The target is a TOBE domain-containing protein from Bacteria, and the sequence used here may be only one domain of it.

Target sequence: MLSARNILKIQITKVESSPIISLVTAKLENNKIIKSLITTESVDDLNLKINDNAIAVFKANSVIVSKNECATRLSSANELNGKIVSIKNGSVYSIIEINCNGILITASITNDSANKMDLNISDNVNVLIKASDILIGIKE

The binder is a 65-residue minibinder, a single small chain with an N-terminal helix followed by four strands.

Starting binder sequence: DLEELFERFLEAFEELLSDFLDDGFLFSRDIYELSNGDFVFKAEHKGKTYLMFMDKDGYSDIEEQ

Computed backbone of the complex, before any changes:
């Protein structure tokens, strides 16, 4: 069980709100788009606006790694392509670092999953992160 | 209240630093409020960035980045 978190610099490009749920669209430092589903109350509490500089935060164990093109049509999934640059095997979990065009993403998966996928340094992989697993942070 | 948040950060950071032997930390006043109500604080030590996550109840966790 791993507490490691990913923190990525973003700039808000769009906020689409319903009465309860808001979809926040943002641009990463490599210009890739990332989306986050948060409550509309959170959007209001943080006073999120277009062009705000912010951070996206998500747990390493919320990152899904796939060697094959993912055919899932999860309506709120973020997909990034990258190359594995580090694998550290623990007793139960493996920590995998993936370079996605200059954005470093950390994933924590079970050793069983890592073995079944035969993950190796330099493998090209897809990184999937659910929009509902991404928190938005604003500088106070 | 940014000053109050910074003081809570310093208190939590000092408590977590009881195991550190070096007093050369550089602190940032960059405080982020997260959409789940948590906060993130940033500190630097010997060129490494440390992030402290603190929930609104005062529980904290520190990560080397």
């Amino acid at each position: 069980m791993l507490s490691a978190r990913n923190i990525l610099k973003i700039q808000i490009t769009k906020v689409e709100s319903s009465p309860i749920i808001s979809l926040v669209t943002a641009k990463l430092e490599n210009n890739k788009i990332i989306k986050s589903l948060i409550t509309t109350e959170s959007v209001d509490d943080l006073n999120l606006k277009i062009n705000d500089n912010a951070i996206a935060v998500f747990k390493a164990n919320s990152v899904i790694v796939s060697k094959n093109e993912c055919a899932t049509r999860l309506s709120s999934a973020n997909e990034l392509n990258g190359k594995i640059v580090s694998i550290k095997n623990g007793s139960v979990y493996s920590i995998i670092e993936i370079n996605c065009n200059g954005i470093l993403i950390t994933a924590s998966i079970t050793n069983d999953s890592a073995n079944k996928m035969d993950l190796n340094i330099s493998d090209n992989v897809n990184v999937l992160i659910k929009a509902s697993d991404i928190l938005i942070g604003i500088k106070e | 209240d940014l000053e109050e948040l910074f003081e809570r950060f310093l208190e939590a950071f000092e408590e977590l630093l009881s195991d550190f032997l070096d007093d050369g930390f550089l602190f940032s006043r960059d405080i982020y409020e997260l959409s789940n109500g948590d906060f993130v604080f940033k500190a630097e030590h010997k060129g490494k960035t440390y992030l402290m996550f603190m929930d609104k109840d005062g529980y904290s966790d520190i990560e080397e980045q």

The site on the target is a mixed surface. Its last strand, from Leu135 to Lys139, runs into Glu140 and offers both backbone groups and side chains. Beside it lie a greasy patch made by Ile55 and Val57, another greasy spot at Ile7, and a helical stretch with Ser42, Asp45 and Leu46. The charges are spread out: Arg5 at one side, Lys139 and Glu140 at the other. The starting binder covers this surface mainly with its first strand and the loops at either end of it, residues 30 to 36. Strands 3 and 4 reach Arg5 and Ile7, and the N-terminal helix lies near Glu140. The changes in binding described below come from a computational model, as do the structures themselves; nobody has observed either in an experiment. Each design is compared with the baseline, meaning the best design so far.

The first design carries a single swap, Tyr32Gln. Tyr32 sits on the binder's first strand, where its ring packs against the target's Ile55, Ile138 and Lys139. Note: Tyr32Gln is expected to weaken the complex with the target, so the starting design remains the baseline. The model does not settle on a placement for Gln32, so its contacts can't be read. A likely reason is that glutamine is polar and has no ring to lay against the two isoleucines.

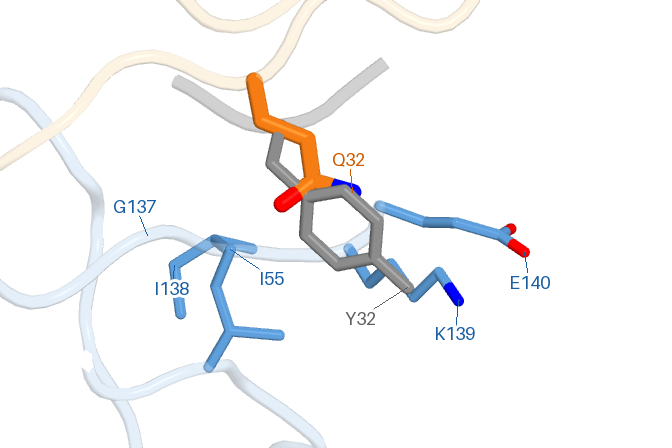
Close-up of Tyr32Gln, with the old side chain in gray, the new one in orange, and the target's Ile55, Ile138 and Lys139 among the residues in blue. In every panel, a dashed line is a polar contact in that particular model; the description keeps to bonds found in a majority of the models.

The next design pairs Glu33Asp with Gln65Phe. Glu33, on the first strand, packs on the target's Leu46 and Glu140 and shares a backbone-to-backbone hydrogen bond with Ile138, but its negative charge lies close to that of Glu140. Gln65, at the C-terminus, has no steady contact. Probably, Glu33Asp + Gln65Phe leaves the binder binding the target less tightly, and the baseline stands. Neither new residue is placed with confidence. Aspartate keeps the same charge on a shorter side chain, so it may lose packing without easing the repulsion, though the swap at 65 could share the blame.

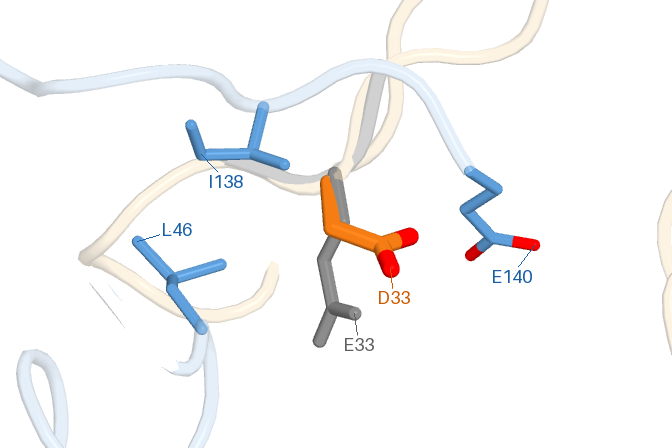
Close-up of Glu33Asp beside the target's Leu46, Ile138 and Glu140.

Tyr32Phe + Asp61Glu comes next. Tyr32 is the strand 1 ring already described, and Asp61, on the fourth strand, forms a salt bridge with the target's Arg5. Computed for Tyr32Phe + Asp61Glu: essentially unaltered binding to the target. The baseline is kept. Phe32 packs on the same Ile55, Ile138 and Lys139, and Glu61 still pairs with Arg5. Both swaps are conservative, one keeping the ring and the other the charge, which plausibly explains the lack of change.

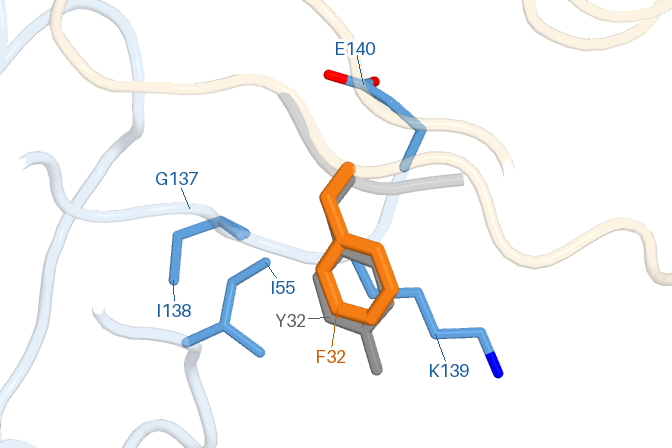
Close-up of Tyr32Phe against the target's Ile55, Ile138 and Lys139.

Now a lone swap, Glu33Arg, returns to the strand 1 position where glutamate packs on Leu46 and Glu140 with its like charge near the latter. Note: Glu33Arg is expected to strengthen the complex with the target, and Arg33 is carried forward in a new baseline. It keeps the packing and the backbone pairing with Ile138, forms a salt bridge with Glu140, and adds a side-chain hydrogen bond to the backbone of Asp45. The simplest inference is charge: a repulsion becomes an attraction.

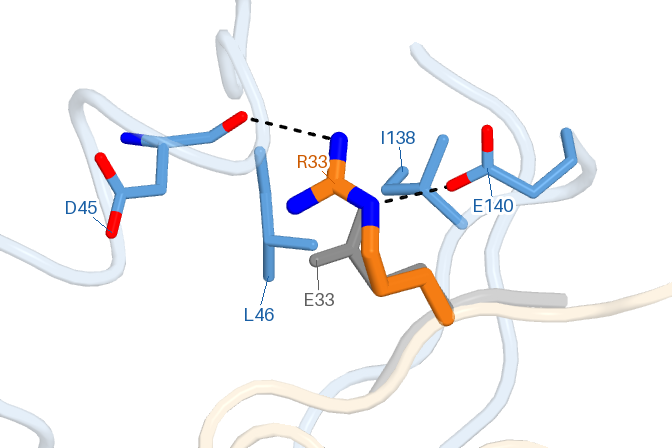
Close-up of Glu33Arg with the target's Asp45, Leu46, Ile138 and Glu140.

The following design combines Leu2Asp, Ser35Thr, Val40Pro and Glu63Gln. Leu2, on the helix, packs on Glu140. Ser35, in the loop after strand 1, packs on Ile38 and Ile136, hydrogen-bonds through its own backbone to Ser42 and to the backbone of Ile136, and reaches that same backbone with its side chain. Val40, on strand 2, only grazes Ile7. Glu63, on strand 4, packs on Ala4 and Arg5, forms a salt bridge with Arg5 and hydrogen-bonds to its backbone. Probably, Leu2Asp + Ser35Thr + Val40Pro + Glu63Gln leaves the binder binding the target far less tightly, and the baseline is unchanged. None of the new side chains has a trustworthy position. One plausible contributor is Leu2Asp, which brings a negative charge towards Glu140, but the design cannot separate the swaps.

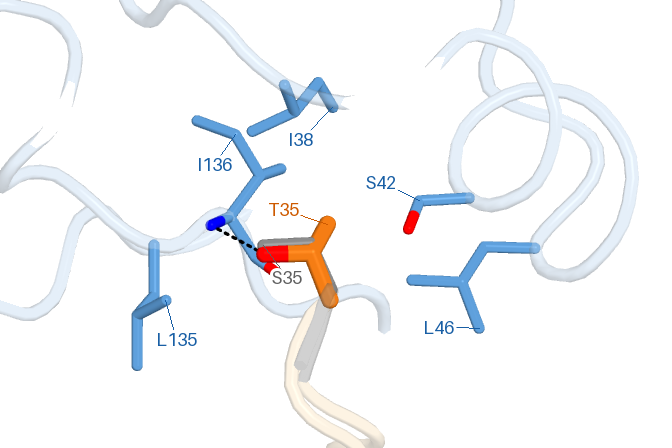
Close-up of Ser35Thr near the target's Ile38, Ser42 and Ile136.

Ile31Tyr + Arg33Phe + Asn36Met changes the first strand and its flanking loops together. Ile31 packs on Glu140 and pairs with it backbone to backbone. Arg33 holds its salt bridge with Glu140, its hydrogen bond to the backbone of Asp45, its packing on Leu46 and Glu140, and its backbone pairing with Ile138. Asn36 packs on Leu135. Computed for Ile31Tyr + Arg33Phe + Asn36Met: much weaker binding to the target. The baseline holds, and again the new contacts are too uncertain to describe. Phenylalanine carries no charge, so the loss of the pairing with Glu140 may be part of the cost.

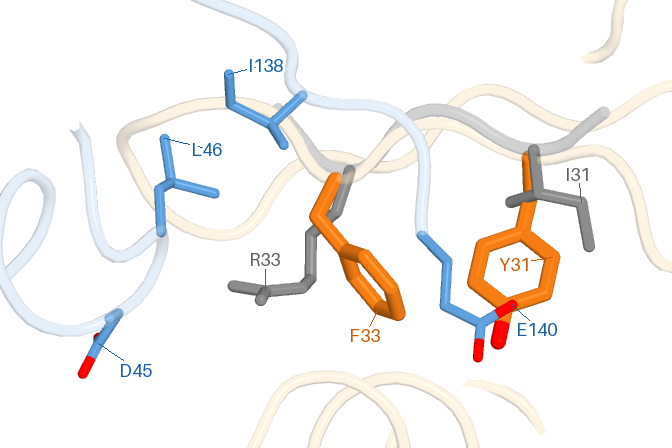
Close-up of Arg33Phe and Ile31Tyr with the target's Asp45, Leu46, Ile138 and Glu140.

Asp38Glu + Glu63Gln works on the side facing Arg5. Asp38, on strand 2, makes no steady contact with the target, while Glu63 has its packing on Ala4 and Arg5, its salt bridge with Arg5 and its hydrogen bond to the backbone there. Note: Asp38Glu + Glu63Gln is expected to strengthen the complex with the target, and both swaps join the baseline. Glu38 now forms a salt bridge with Arg5, and Gln63 keeps only the hydrogen bond to Arg5's backbone. Elsewhere, Leu34 picks up packing on Ile55, while Ser35 loses its packing on Ile136 and Asp61 its salt bridge with Arg5. The longer acid at 38 probably reaches Arg5 where aspartate did not, but the gain belongs to the pair.

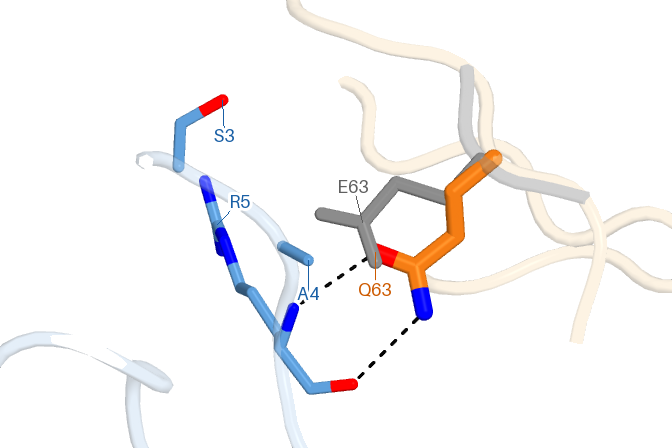
Close-up of Glu63Gln beside the target's Ser3, Ala4 and Arg5.

Next is Leu34Asn + Asp61Val. Leu34, on strand 1, packs on the greasy patch of Ile55 and Val57. Asp61, having let go of Arg5, merely brushes Ser3. Probably, Leu34Asn + Asp61Val leaves the binder binding the target far less tightly, so the baseline stays put. No reliable contacts can be given for either new residue. Asparagine is polar and a poor match for Ile55 and Val57, which may account for much of the loss, although Asp61Val is not ruled out.

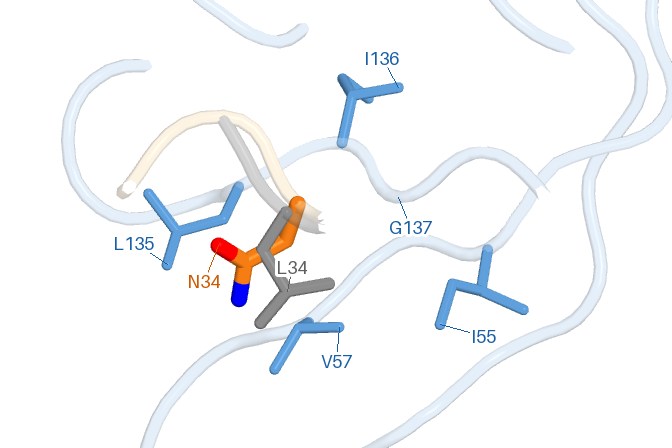
Close-up of Leu34Asn against the target's Ile55 and Val57.

Ile31Glu + Val40Leu follows. Ile31 still packs on Glu140 and pairs with its backbone, and Val40 has only its slight touch on Ile7. Computed for Ile31Glu + Val40Leu: weaker binding to the target. The baseline remains. Glu31 retains both the packing and the backbone pairing, and Leu40 lightly touches Ile55 as well as Ile7. Ser35 regains packing on Ile136, but Leu34 loses its hold on Ile55 and Val57. A negative side chain packed on Glu140 is a plausible penalty, with the loss around Leu34 as a further sign of disturbance.

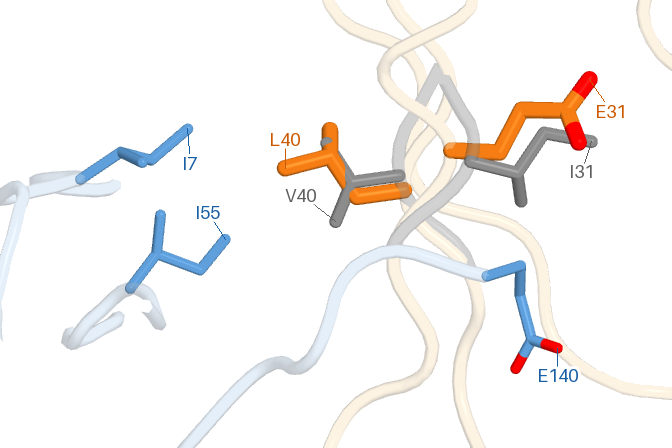
Close-up of Ile31Glu and Val40Leu with the target's Ile7, Ile55 and Glu140.

Then comes Asp30Gln + Ser35Gly + Asn36Tyr + Leu51Tyr. Asp30, in the loop before strand 1, packs on Lys139 and forms a salt bridge with it. Ser35 has its packing on Ile38 and its hydrogen bonds to Ser42 and Ile136, Asn36 packs on Leu135, and Leu51, on strand 3, packs on Ile7. Note: Asp30Gln + Ser35Gly + Asn36Tyr + Leu51Tyr is expected to weaken the complex with the target severely. The baseline carries on, and the model offers no dependable view of the altered residues. Glutamine has no charge to pair with Lys139, which may contribute, but so many changes at once leave the cause open.

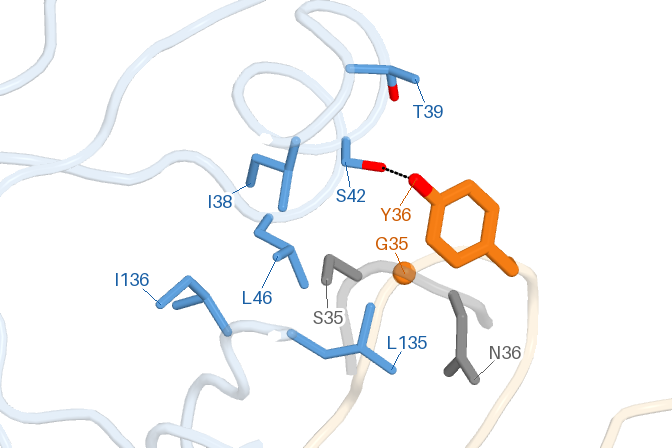
Close-up of Ser35Gly and Asn36Tyr around the target's Ile38, Ser42, Leu135 and Ile136.

Tyr32Phe now appears alone, on the current baseline. Tyr32 still packs on Ile55, Ile138 and Lys139. Probably, Tyr32Phe leaves the binder binding the target about as tightly, and the baseline keeps its tyrosine. Phe32 makes the same contacts. The hydroxyl therefore seems dispensable here, and the ring appears to do the work.

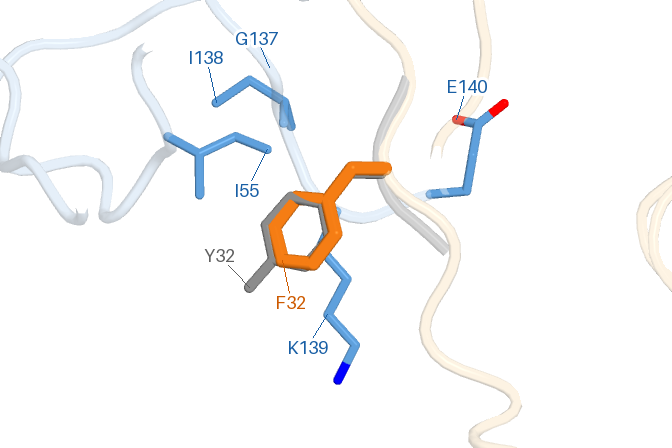
Close-up of Tyr32Phe, alone on its baseline, with the target's Ile55, Ile138 and Lys139.

Leu34Val + Gln63Glu revisits two positions. Leu34 packs on Ile55 and Val57, and Gln63 hydrogen-bonds to the backbone of Arg5. Computed for Leu34Val + Gln63Glu: weaker binding to the target. The baseline is retained. Val34 packs on Leu135 instead of the Ile55 and Val57 patch, while Glu63 recovers its packing on Ala4 and Arg5 and its salt bridge with Arg5. Valine's smaller side chain probably fills the patch less well, and the restored contacts at Arg5 do not make up the difference.

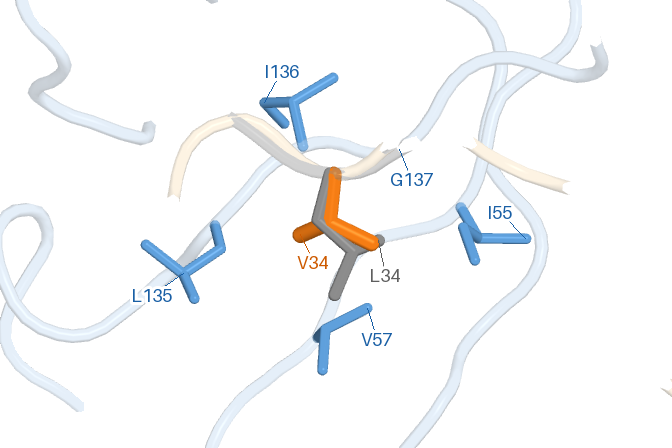
Close-up of Leu34Val near the target's Ile55, Val57 and Leu135.

The next design makes a broad change: Asp30Ala + Tyr32His + Phe53Met + Gln65Glu. Asp30 pairs with Lys139, Tyr32 packs on Ile55, Ile138 and Lys139, Phe53, on strand 3, packs on Arg5 and Ile7, and Gln65 barely meets Ile7. Note: Asp30Ala + Tyr32His + Phe53Met + Gln65Glu is expected to weaken the complex with the target by a wide margin, leaving the baseline in place. Nothing firm can be said about where the new side chains go. The loss of Asp30's charge opposite Lys139 is one likely cost among several that can't be told apart.

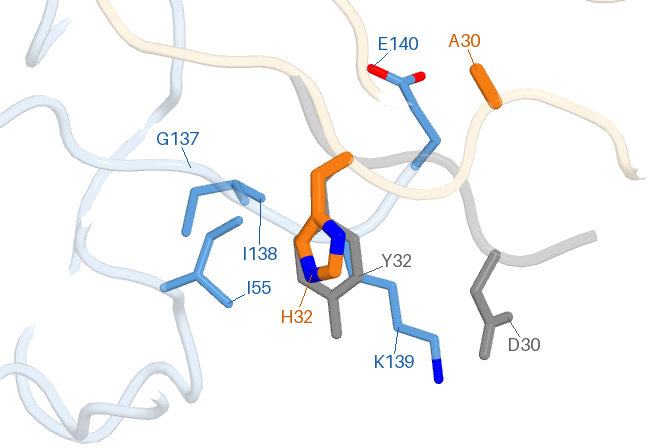
Close-up of Tyr32His and Asp30Ala by the target's Ile55, Ile138 and Lys139.

Leu2Phe + Arg33Tyr + Ser35Gly touches the helix, strand 1 and the loop after it. Leu2 packs on Glu140, Arg33 joins Glu140 by a salt bridge and the backbone of Asp45 by a hydrogen bond, and Ser35 bonds to Ser42 and Ile136. Probably, Leu2Phe + Arg33Tyr + Ser35Gly leaves the binder binding the target much less tightly, and the baseline survives. The new interface is not resolved with any confidence. Glycine has no side chain to hydrogen-bond with the backbone of Ile136, a plausible part of the loss that cannot be isolated here.

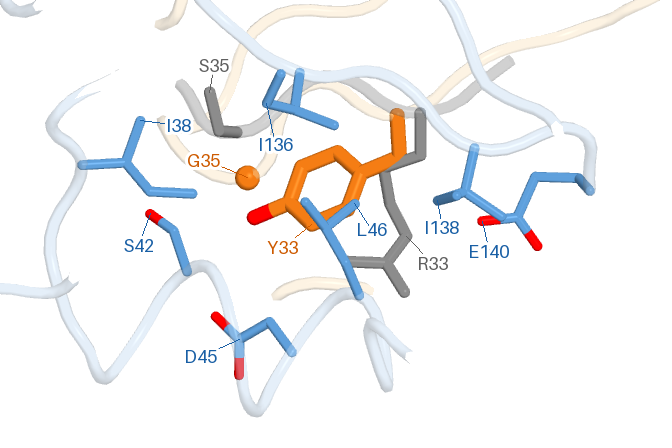
Close-up of Arg33Tyr and Ser35Gly with the target's Ser42, Asp45, Ile136 and Glu140.

Asp61Glu is tried by itself. In this baseline Asp61 does no more than brush Ser3. Computed for Asp61Glu: binding to the target that is practically unaltered. The baseline keeps Asp61. Glu61 does form a salt bridge with Arg5, as its extra length would allow. Since Glu38 already pairs with that arginine, a second acid may add little.

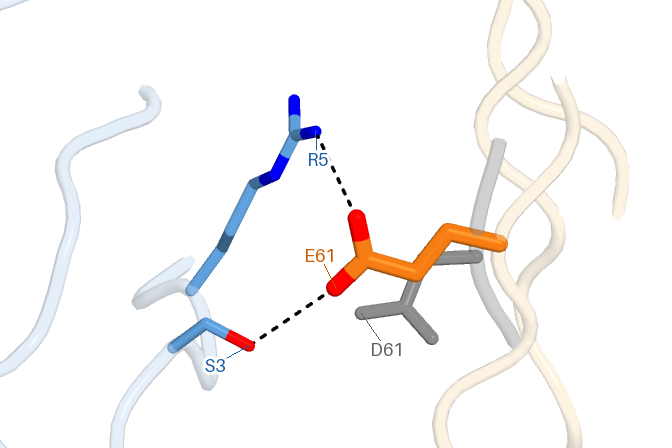
Close-up of Asp61Glu with the target's Ser3 and Arg5.

Another single swap, Phe39His, falls on strand 2, where Phe39 packs on Glu140. Note: Phe39His is expected to leave the complex with the target more or less unchanged, and the baseline goes on with phenylalanine. His39 still packs on Glu140 and adds a hydrogen bond to it. The polar contact may simply offset what is lost with the greasier ring.

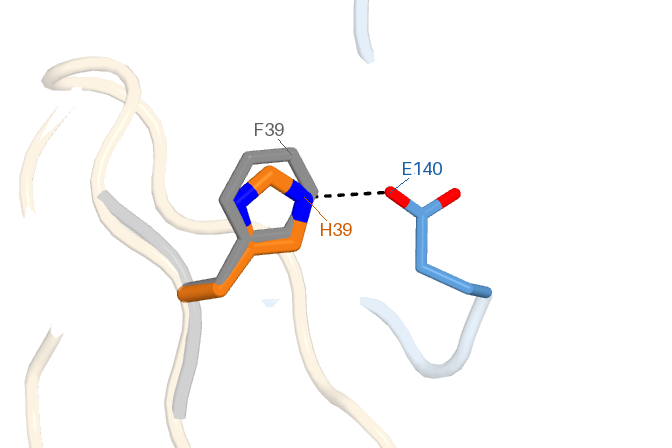
Close-up of Phe39His beside the target's Glu140.

Leu2Val + Asn36Asp + Leu51Arg spreads over the helix, a loop and strand 3. Leu2 packs on Glu140, Asn36 on Leu135, and Leu51 on Ile7. Probably, Leu2Val + Asn36Asp + Leu51Arg leaves the binder binding the target more tightly, and all of these swaps enter the baseline. Val2, Asp36 and Arg51 each keep the contact of the residue they replace, and Phe53 gains packing on Val57. That extra greasy contact may help, but the contacts do not show which swap matters.

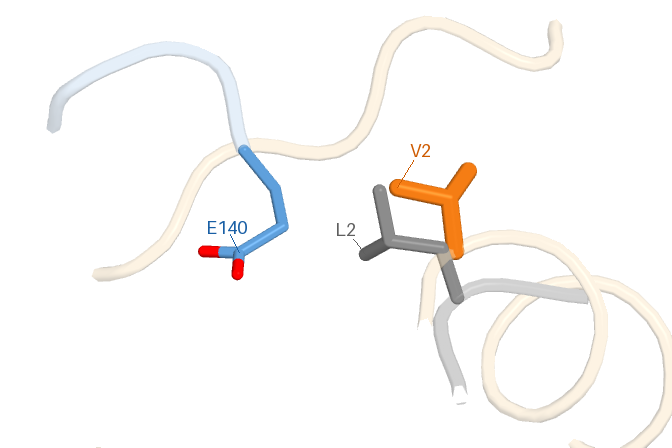
Close-up of Leu2Val at the target's Glu140.

Leu16Ile + Tyr32Phe + Ser60Ala + Asp61Glu follows. Leu16, on the helix, and Ser60, on strand 4, have no steady contact with the target. Tyr32 packs on Ile55, Ile138 and Lys139, and Asp61 now lightly touches Arg5. Computed for Leu16Ile + Tyr32Phe + Ser60Ala + Asp61Glu: tighter binding to the target. All of these swaps are carried forward. Phe32 repeats the tyrosine's contacts, Glu61 forms a salt bridge with Arg5, and Ile16 and Ala60 stay clear of the target. The salt bridge is the visible gain, yet Tyr32Phe and Asp61Glu each changed little when modelled alone on an earlier baseline, so the source of the improvement is uncertain.

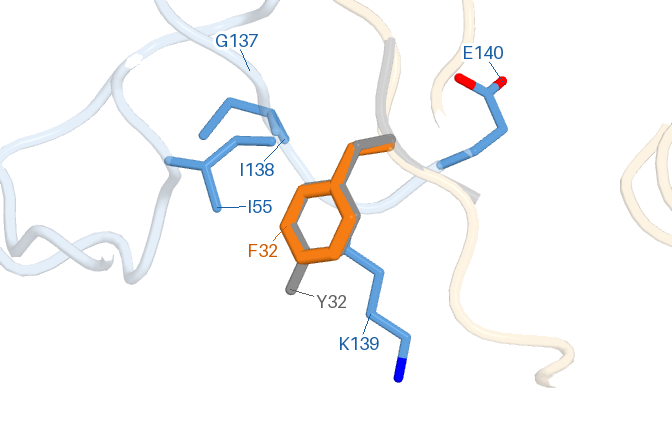
Close-up of Tyr32Phe, in its combined design, with the target's Ile55, Ile138 and Lys139.

Glu4Ala is a lone swap on the helix, at a residue with no steady contact with the target. Note: Glu4Ala is expected to leave the complex with the target much as it was, so Glu4 stays. Ala4 makes no steady contact either, which fits the flat result.

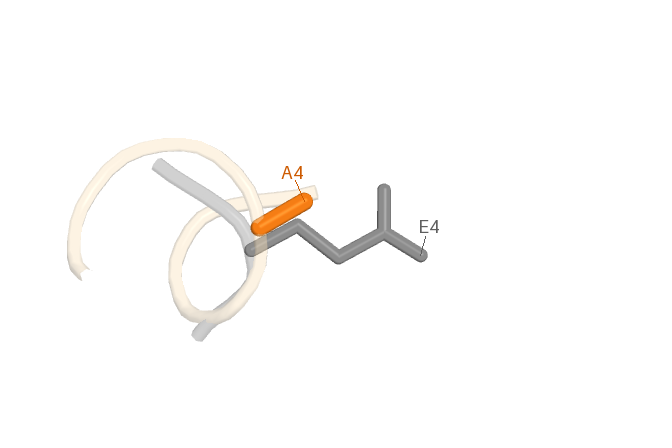
Close-up of Glu4Ala on the binder's helix, where no target residue is close enough to be drawn.

The overall best is therefore the baseline that entered this last comparison. It differs from the start by Leu2Val, Leu16Ile, Tyr32Phe, Glu33Arg, Asn36Asp, Asp38Glu, Leu51Arg, Ser60Ala, Asp61Glu and Glu63Gln, and is predicted to bind far better than the starting design.

Final binder sequence: DVEELFERFLEAFEEILSDFLDDGFLFSRDIFRLSDGEFVFKAEHKGKTYRMFMDKDGYAEIQEQ

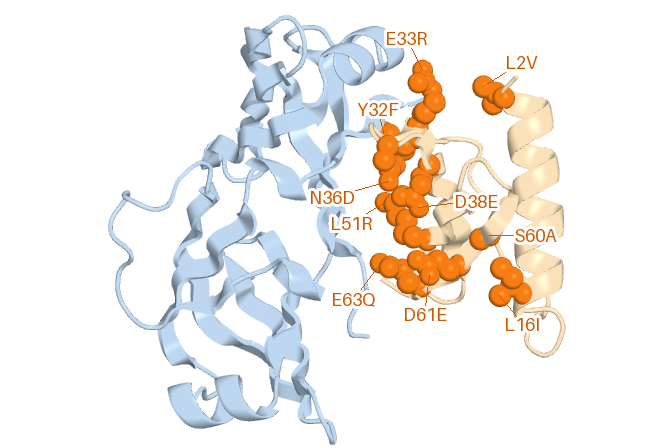
The whole final complex, with the target in pale blue, the binder in pale orange, and the side chains that differ from the start as orange spheres.

What the predictions favor for this target is a first strand that matches the surface residue by residue. Position 33 has the clearest case: arginine, which pairs with Glu140 and reaches the backbone of Asp45, improves on glutamate as a single swap, while aspartate, phenylalanine and tyrosine all sit in weaker designs. Position 32 wants a greasy aromatic ring over Ile55 and Ile138. Phenylalanine and tyrosine are interchangeable there, glutamine alone is worse, and histidine appears only in a poor combination.

Position 34 favors leucine against Ile55 and Val57; asparagine and valine both come with losses, though never alone. The evidence is similarly shared for keeping Asp30 opposite Lys139, Ile31 beside Glu140, and Ser35 with its hydrogen bonds to Ser42 and Ile136. Position 36 accepts asparagine or aspartate against Leu135, whereas methionine and tyrosine occur only in failing groups.

Around Arg5, the predictions favor an acid long enough to reach it. Glu38 does so in the final design, with Glu61 alongside and Gln63 holding the backbone, although no single swap proves that arrangement best. Phe53 is worth keeping over Ile7 and Val57, and position 51 tolerates leucine or arginine. On the helix, a modest greasy residue at position 2 suits the spot by Glu140. The things to avoid are negative side chains next to Glu140, polar ones over the Ile55 and Val57 patch, and several changes at once across the first strand and its loops, where the predicted losses are largest and hardest to interpret.